Student: How does a nanobody grip a site where small, nonpolar residues on a helix lie among charged ones, with a strand running alongside?

Tutor: It has to cover the nonpolar surface without leaving charges or backbone groups stripped of water and unpaired. That is the problem posed by this YCII-related domain-containing protein. All structures and binding effects here are predictions, not measurements.

Student: The target sequence is: MKYALVIFETDESRHRIRTDRVAHRAAYETWIGKIAAAGKLISGDALDTESASATTVRKTTEATPATVTYGPAHPGEETLGGWFVIDVADREEAVELAKGLGTLETIEIRPVLEGA

The starting nanobody is: EVQLVESGGGLVQPGGSLTLSCAASGFYFIRVTLAWYRQAPGKKRELVAGVTNDLDTAYMDSVKGRFTISRDNAKNSVYLQMNSLRAEDTAVYYCAALEVSPHFFATWYWGQGTLVTVSS

Structure prediction before any mutation:
């Protein structure tokens, strides 16, 4: 079954990144490498988390012009930083893999809709 | 230019052994995850074995105890030792490298494949 692991940076995780960027990168490389070596990695992307890199378009009705704002759709403590798609037996395996990442990002786990 | 070149495939009897080799060039070999995949006729490509840059290994269940993956970073090479071969191991075997970077997608690079036939 495919699950998305959606990665959010937090204030604490950004602090850890700034204090030791090399260790942060190595934790991701080791973690993703193990998932891939087991044949469970489908895809993944990292996003630019600088707030100036985000642009948000909002729509409410067909008759109302869309609004465009600079910044994330949901400004706040957590910033969308990327995602990985994995192929695992069930949600419980996805949770255990997510716990294995040695960094402080928040990981939201969602099943991928297949055949839709 | 990234290149992965497999060798060592051939015809072997059930219970026999083969060693597959893959020579790699064109990327930073010691940082990538390496794997062997196989594809039998009419079937999906499937992972056989993988090895990380820090030498952790994983195997599909049906080959555990029979196959061994290894890497030689000095020779930019990855190997698959296949023992106790069975008819169901017949497939084209592909060498693969995974490059993972904070700046790039997780990208698989593939070799051309080498045929292994296990037949009486």
């Amino acid at each position: 079954m495919k699950y998305a692991l959606v990665i959010f940076e937090t204030d604490e995780s950004r602090h850890r990144i700034r204090t030791d960027r090399v260790a942060h990168r190595a934790a991701y490389e080791t973690w993703i490498g193990k998932i891939a070596a087991a044949g469970k990695l489908i895809s993944g992307d990292a996003l630019d988390t600088e707030s100036a890199s985000a642009t948000t378009v909002r729509k409410t009705t067909e008759a109302t012009p869309a609004t465009v704002t600079y910044g994330p759709a949901h400004p706040g403590e957590e910033t969308l930083g990327g995602w990985f798609v994995i192929d695992v037996a069930d949600r419980e395996e996805a949770v255990e893999l997510a716990k294995g990442l040695g960094t402080l990002e928040t990981i939201e786990i969602r099943p991928v809709l297949e055949g839709a | 230019e990234v290149q992965l070149v497999e060798s060592g495939g051939g015809l072997v009897q059930p219970g026999g052994s083969l060693t597959l080799s893959c020579a790699a060039s064109g990327f930073y070999f010691i940082r990538v995850t390496l794997a062997w995949y196989r594809q039998a006729p009419g079937k999906k490509r499937e992972l056989v074995a993988g090895v990380t840059n820090d030498l952790d290994t994983a195997y599909m269940d049906s080959v555990k105890g029979r196959f061994t993956i290894s890497r030689d970073n000095a020779k930019n090479s990855v190997y698959l030792q296949m023992n106790s071969l069975r008819a169901e191991d017949t497939a084209v075997y592909y060498c693969a490298a995974l490059e993972v970077s904070p700046h790039f997608f997780a990208t698989w690079y593939w070799g051309q494949g080498t045929l292994v036939t296990v037949s009486s």

Numbering runs sequentially along each chain, not by an antibody scheme. In the binder's CDR3 loop, L98 rests against target A36 and L41. Is L98F likely to hurt the interaction?

Tutor: No, predicted binding stays about the same. F98 also reaches target I32, and binder T33 and H103 gain hydrogen bonds to the target backbone. The added contacts bring no clear benefit, so leucine stays.

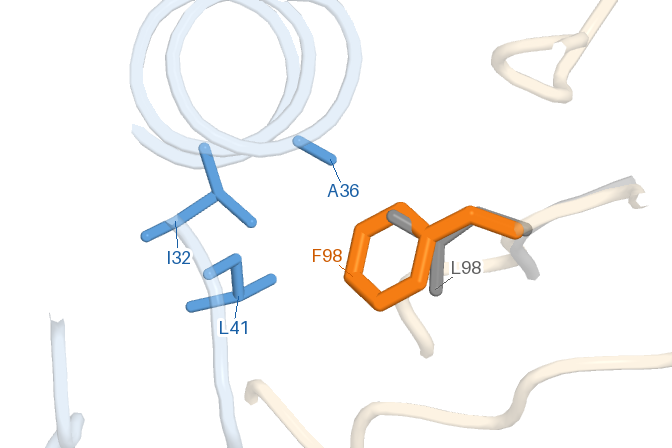
L98F beside target I32, A36 and L41, with the old side chain gray, the new one orange and target residues blue. In every panel, a dashed line is a polar contact in that particular model; the text counts only contacts that most of the models share.

Student: Binder P102 lies against target R25, and binder W108 against target A36. Tighter or looser binding after P102D with W108K?

Tutor: Looser, by prediction, and the mutant has no reliably modelled pose. Replacing two packing residues with charges may be costly, but their effects cannot be separated.

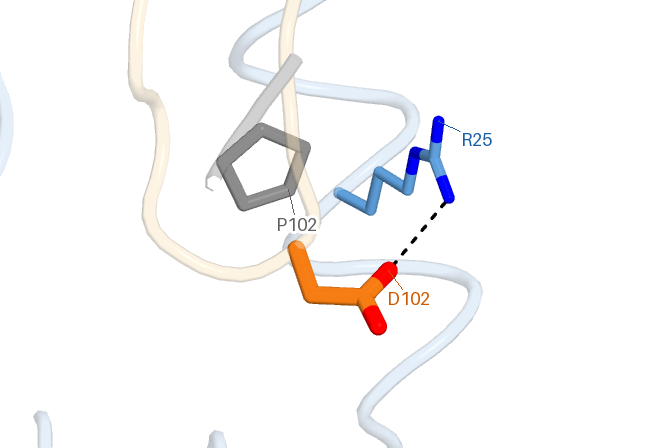
P102D shown with target R25.

Student: In CDR1, R31 forms a salt bridge with target E29 but sits near the like charge of target R25. In CDR2, V51 grazes target A37. Does R31E with V51W weaken or strengthen binding?

Tutor: It weakens predicted binding and leaves the pose uncertain. Glutamate might repel target E29, or tryptophan might be too bulky.

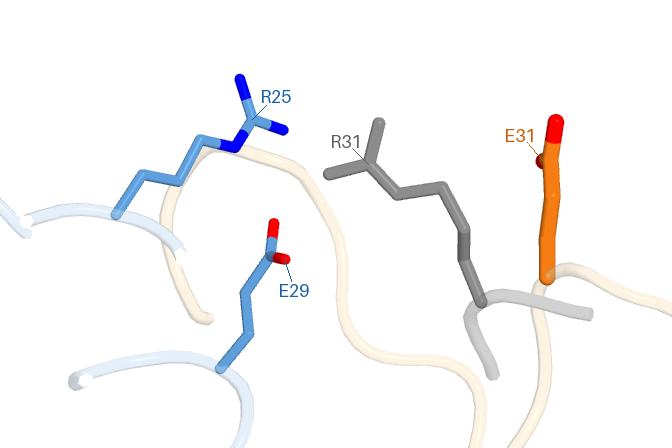
R31E shown with target R25 and E29.

Student: Binder D56 pairs with target K34, while binder L98 covers target A36 and L41. Is D56E with L98D likely to hurt?

Tutor: Yes, it is predicted to, and no dependable pose emerges. D56E preserves the charge, so aspartate facing a nonpolar patch is the likelier culprit, though neither edit appears alone.

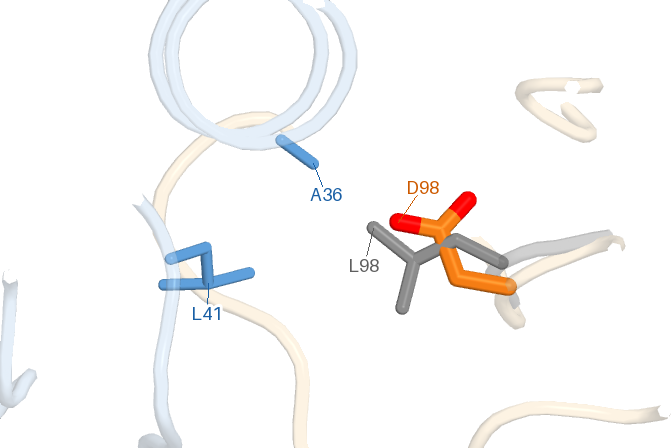
L98D laid onto the earlier design's pose, with target A36 and L41.

Student: Binder G50 only brushes target A37, as binder S101 does target R25. Tighter or looser after G50E with S101R?

Tutor: Looser in the model, with no trustworthy placement. Glutamate may crowd target A37, and arginine may be repelled by target R25.

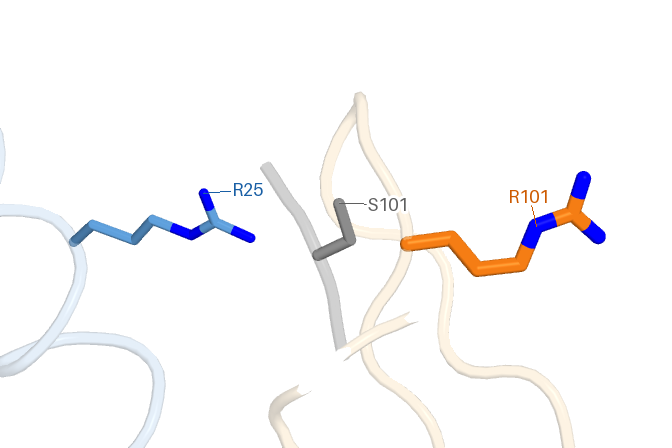
S101R laid onto the earlier design's pose, with target R25.

Student: V100 in CDR3 contacts target I32. Does V100T weaken or strengthen binding?

Tutor: Neither; the prediction is steady. Threonine keeps that contact, probably because its branched shape resembles valine's, and binder T33 gains a hydrogen bond to the backbone of target G33. Valine stays.

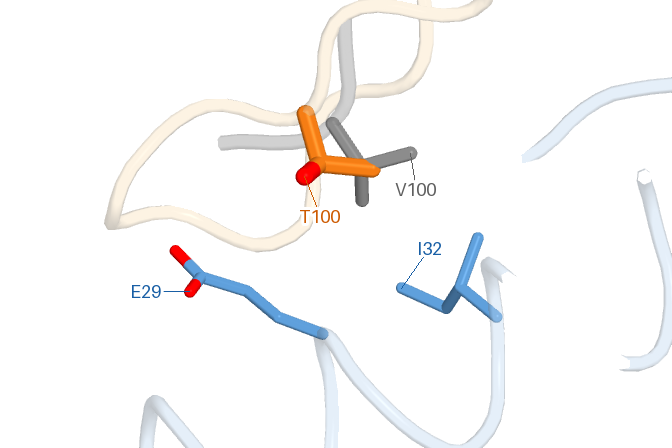
V100T shown with target E29 and I32.

Student: T33 in CDR1 sits against target A37. Is T33S likely to hurt the interaction?

Tutor: Yes, predicted binding falls, and the pose becomes unclear. Serine keeps the hydroxyl but lacks a methyl group, suggesting that this small piece of packing matters.

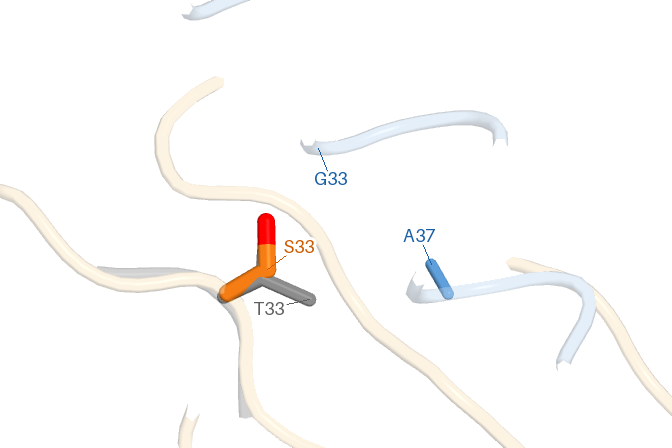
T33S shown with target G33 and A37.

Student: T52 in CDR2 leans on target K34. Tighter or looser after T52R?

Tutor: Looser, as computed, without a convincing pose. A long, positive side chain probably fits poorly beside that lysine. The starting nanobody remains the best design so far.

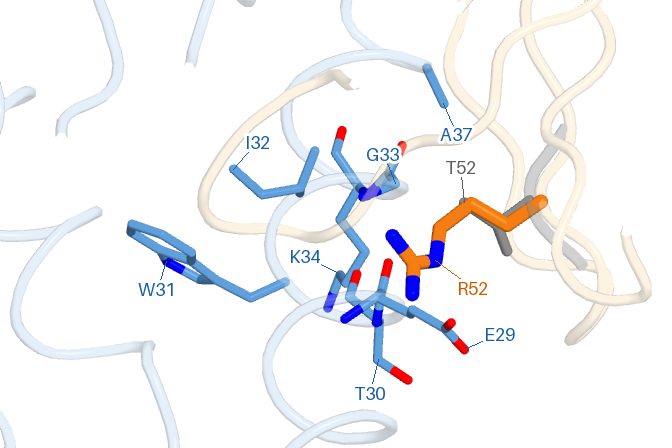
T52R laid onto the earlier design's pose, with target E29 through K34 and A37.

Student: F105 in CDR3 lies against D45 on the target strand. Does F105S weaken or strengthen binding?

Tutor: It strengthens predicted binding. Serine still touches target D45 and now hydrogen-bonds to it. A carboxylate likely prefers a hydroxyl neighbour to a nonpolar ring. This mutant becomes the best design so far.

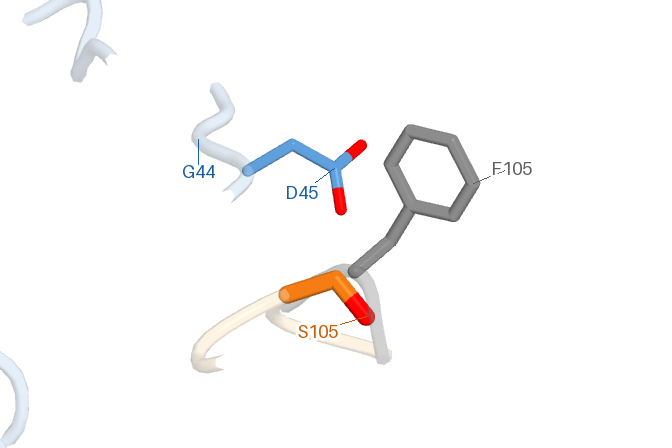
F105S shown with target G44 and D45.

Student: Binder F104 contacts target R25, Y28 and A46, next to that serine's bond with target D45. Is F104M with S105Y likely to hurt?

Tutor: Yes, binding is expected to suffer. Methionine retains only target Y28, and tyrosine touches target D45 without the hydrogen bond. Either loss could be responsible, so S105 and F104 carry on.

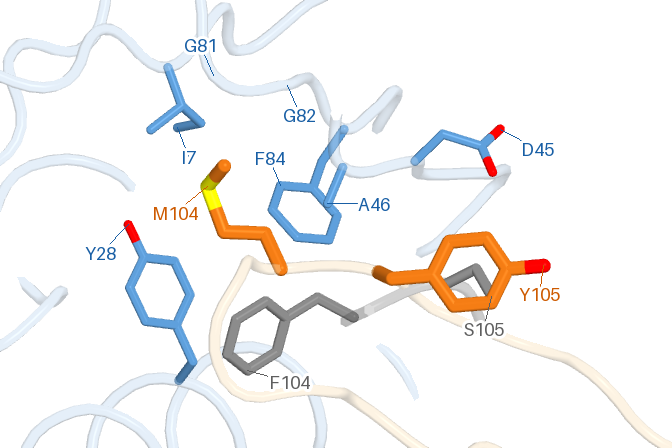
F104M and S105Y among target residues including Y28, D45, A46 and F84.

Student: N53 in CDR2 has no steady target contact, and binder F104 still meets target R25, Y28 and A46. Tighter or looser after N53K with F104L?

Tutor: Much tighter, by prediction. K53 just skims target E29 and T30, while L104 keeps target R25 and Y28. Binder S105 gains a hydrogen bond to the backbone of target A46, and binder A106 pairs backbone to backbone with target G44. Leucine may let the loop settle against the strand, and lysine may be attracted to target E29. Neither can take sole credit, and both are carried forward.

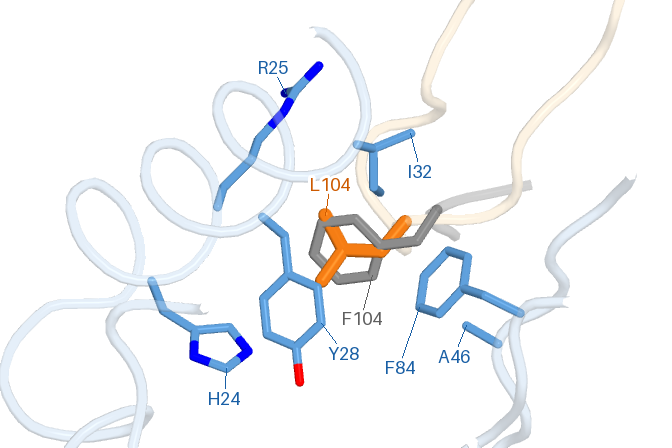
F104L shown with target H24, R25, Y28, I32, A46 and F84.

Student: Binder G50 makes only glancing contact with target A37. Does G50L weaken or strengthen binding?

Tutor: It greatly weakens predicted binding, and no reliable pose remains. Together with the earlier mutant containing G50E, this suggests there is little room for a side chain. Glycine stays.

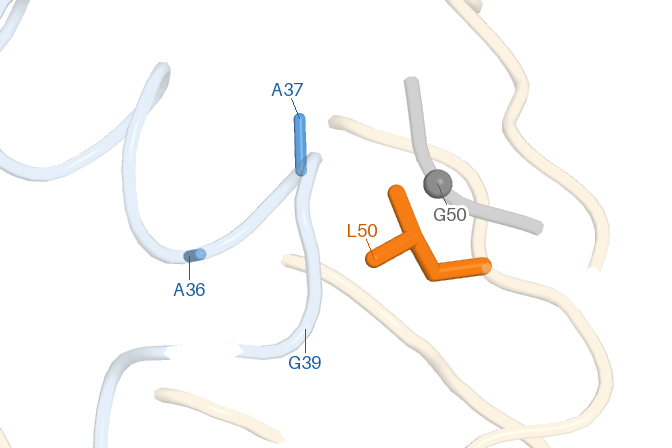
G50L shown with target A36, A37 and G39.

Student: Binder A106 has that backbone hydrogen bond with target G44. Is A106T likely to hurt?

Tutor: No, it is predicted to help a great deal. Threonine keeps the bond, adds another to the same residue's backbone, and nestles against target I32, L41 and G44. Binder W108 also gains a hydrogen bond to the backbone of target I42. Threonine's hydroxyl and methyl seem to suit a spot where polar backbone meets nonpolar side chains. This is now the best design so far.

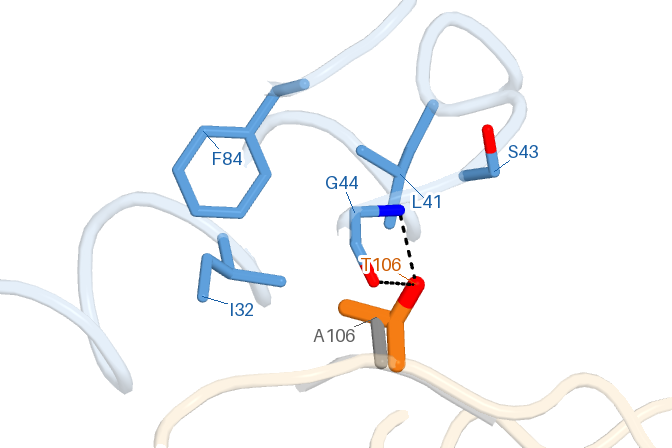
A106T shown with target I32, L41, S43, G44 and F84.

Student: Binder V51 and S101 lightly touch target A37 and R25, respectively. Tighter or looser after V51T with S101V?

Tutor: Far looser in the model. T51 still grazes target A37, and the binder backbone at 100, 101 and 102 now hydrogen-bonds to target R25. However, binder T33 loses its bond to target G33, and binder V100 and P102 lose their packing against target E29 and R25. The loops may shift unfavorably despite the new bonds. Neither edit is kept.

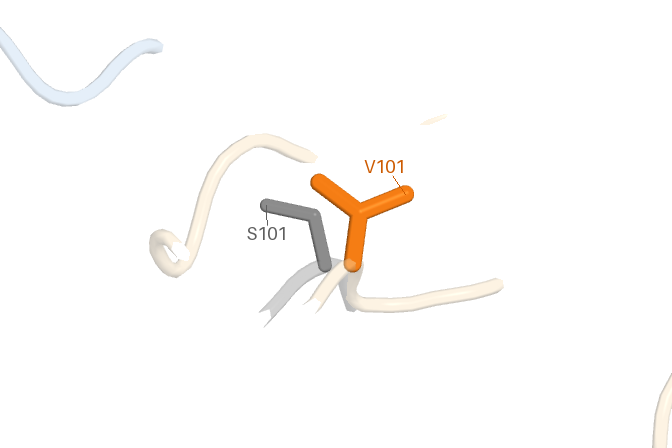
S101V, with no target residue close enough to be drawn.

Student: Binder V100 now rests on target E29 and I32. Does V100I weaken or strengthen binding?

Tutor: Neither; computed binding holds steady. Isoleucine keeps both contacts, although binder D56 loses its salt bridge and binder P102 and L104 slip off target R25. The contacts don't explain why this costs so little. Valine stays.

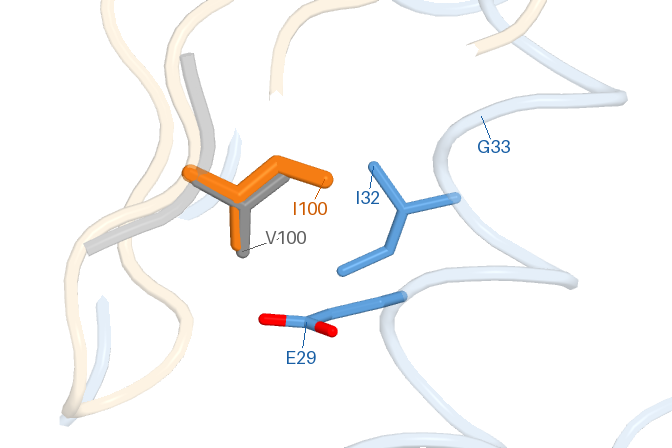
V100I shown with target E29, I32 and G33.

Student: Binder P102 sits against target R25. Is P102Y likely to hurt the interaction?

Tutor: No, the prediction is about the same. Tyrosine also lies against that arginine and adds a backbone hydrogen bond to it. Binder D56 loses its bridge to target K34, and binder V100 its contact with target E29, so gains and losses may cancel. Proline stays.

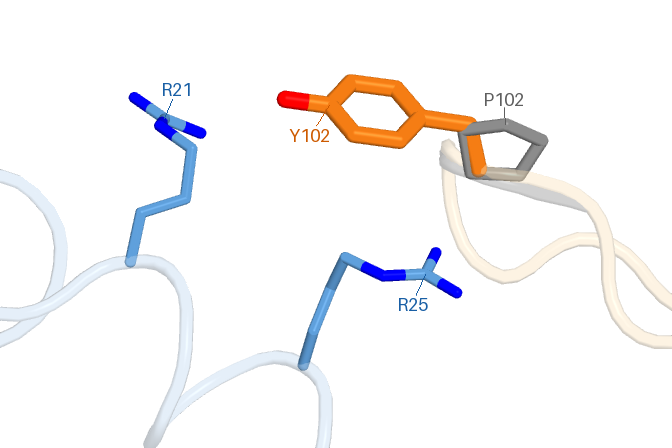
P102Y shown with target R21 and R25.

Student: Binder L104 contacts target R25 and Y28, and binder S105 bonds to the backbone of target A46. Tighter or looser after L104G with S105N?

Tutor: Much looser, by prediction. Asparagine keeps the bond, but glycine only skims target I32, G44, A46 and F84. Binder T106 loses target I32, and binder W108 loses its hydrogen bond to the backbone of target L41. Removing leucine plausibly leaves the loop flexible and poorly packed, though asparagine may contribute.

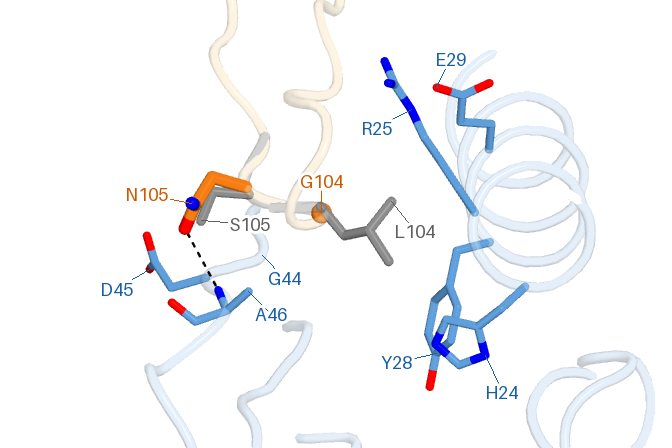
L104G and S105N among target residues including R25, Y28, G44, D45 and A46.

Student: Which design ranks highest overall?

Tutor: The one carrying N53K, F104L, F105S and A106T. It is predicted to bind far better than the start, with a confidently modelled interface. Its sequence is: EVQLVESGGGLVQPGGSLTLSCAASGFYFIRVTLAWYRQAPGKKRELVAGVTKDLDTAYMDSVKGRFTISRDNAKNSVYLQMNSLRAEDTAVYYCAALEVSPHLSTTWYWGQGTLVTVSS

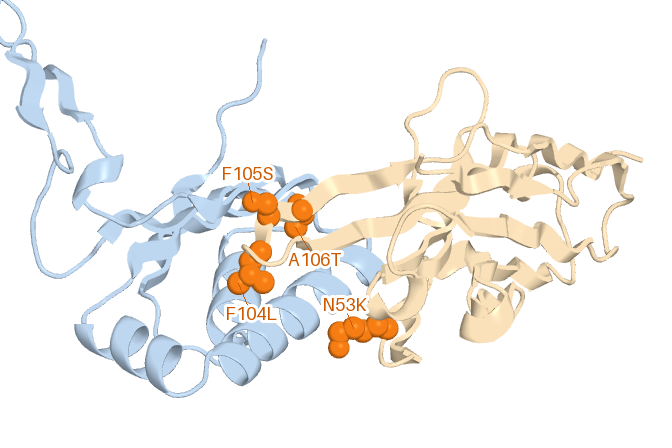
The whole final complex, with the target pale blue, the binder pale orange and side chains that differ from the start as orange spheres.

Student: What does this target want from a binder?

Tutor: The predictions favor a CDR3 that packs against the helix while hydrogen-bonding along the strand. Single edits support serine at 105, beside target D45 and A46, and threonine at 106, against target I32, L41 and G44. Leucine at 104 covers target R25 and Y28, though its benefit appears only together with K53. Binder L98 and W108 cover the patch around target A36 and L41. There is some latitude: 98 accepts phenylalanine, 100 other beta-branched residues, and 102 tyrosine, all without clear gain.

Along the helix, the predictions favor keeping binder T33, G50 and T52, with L47 and A58 against target A38. Binder R31 and D56 supply opposite charges for target E29 and K34, although the latter bridge seems dispensable. They disfavor bulk at 50, arginine at 52 and trimming 33 to serine. Less certainly, since those edits come in pairs, they also argue against glycine at 104 and against charges facing the nonpolar patch from 98 or 108.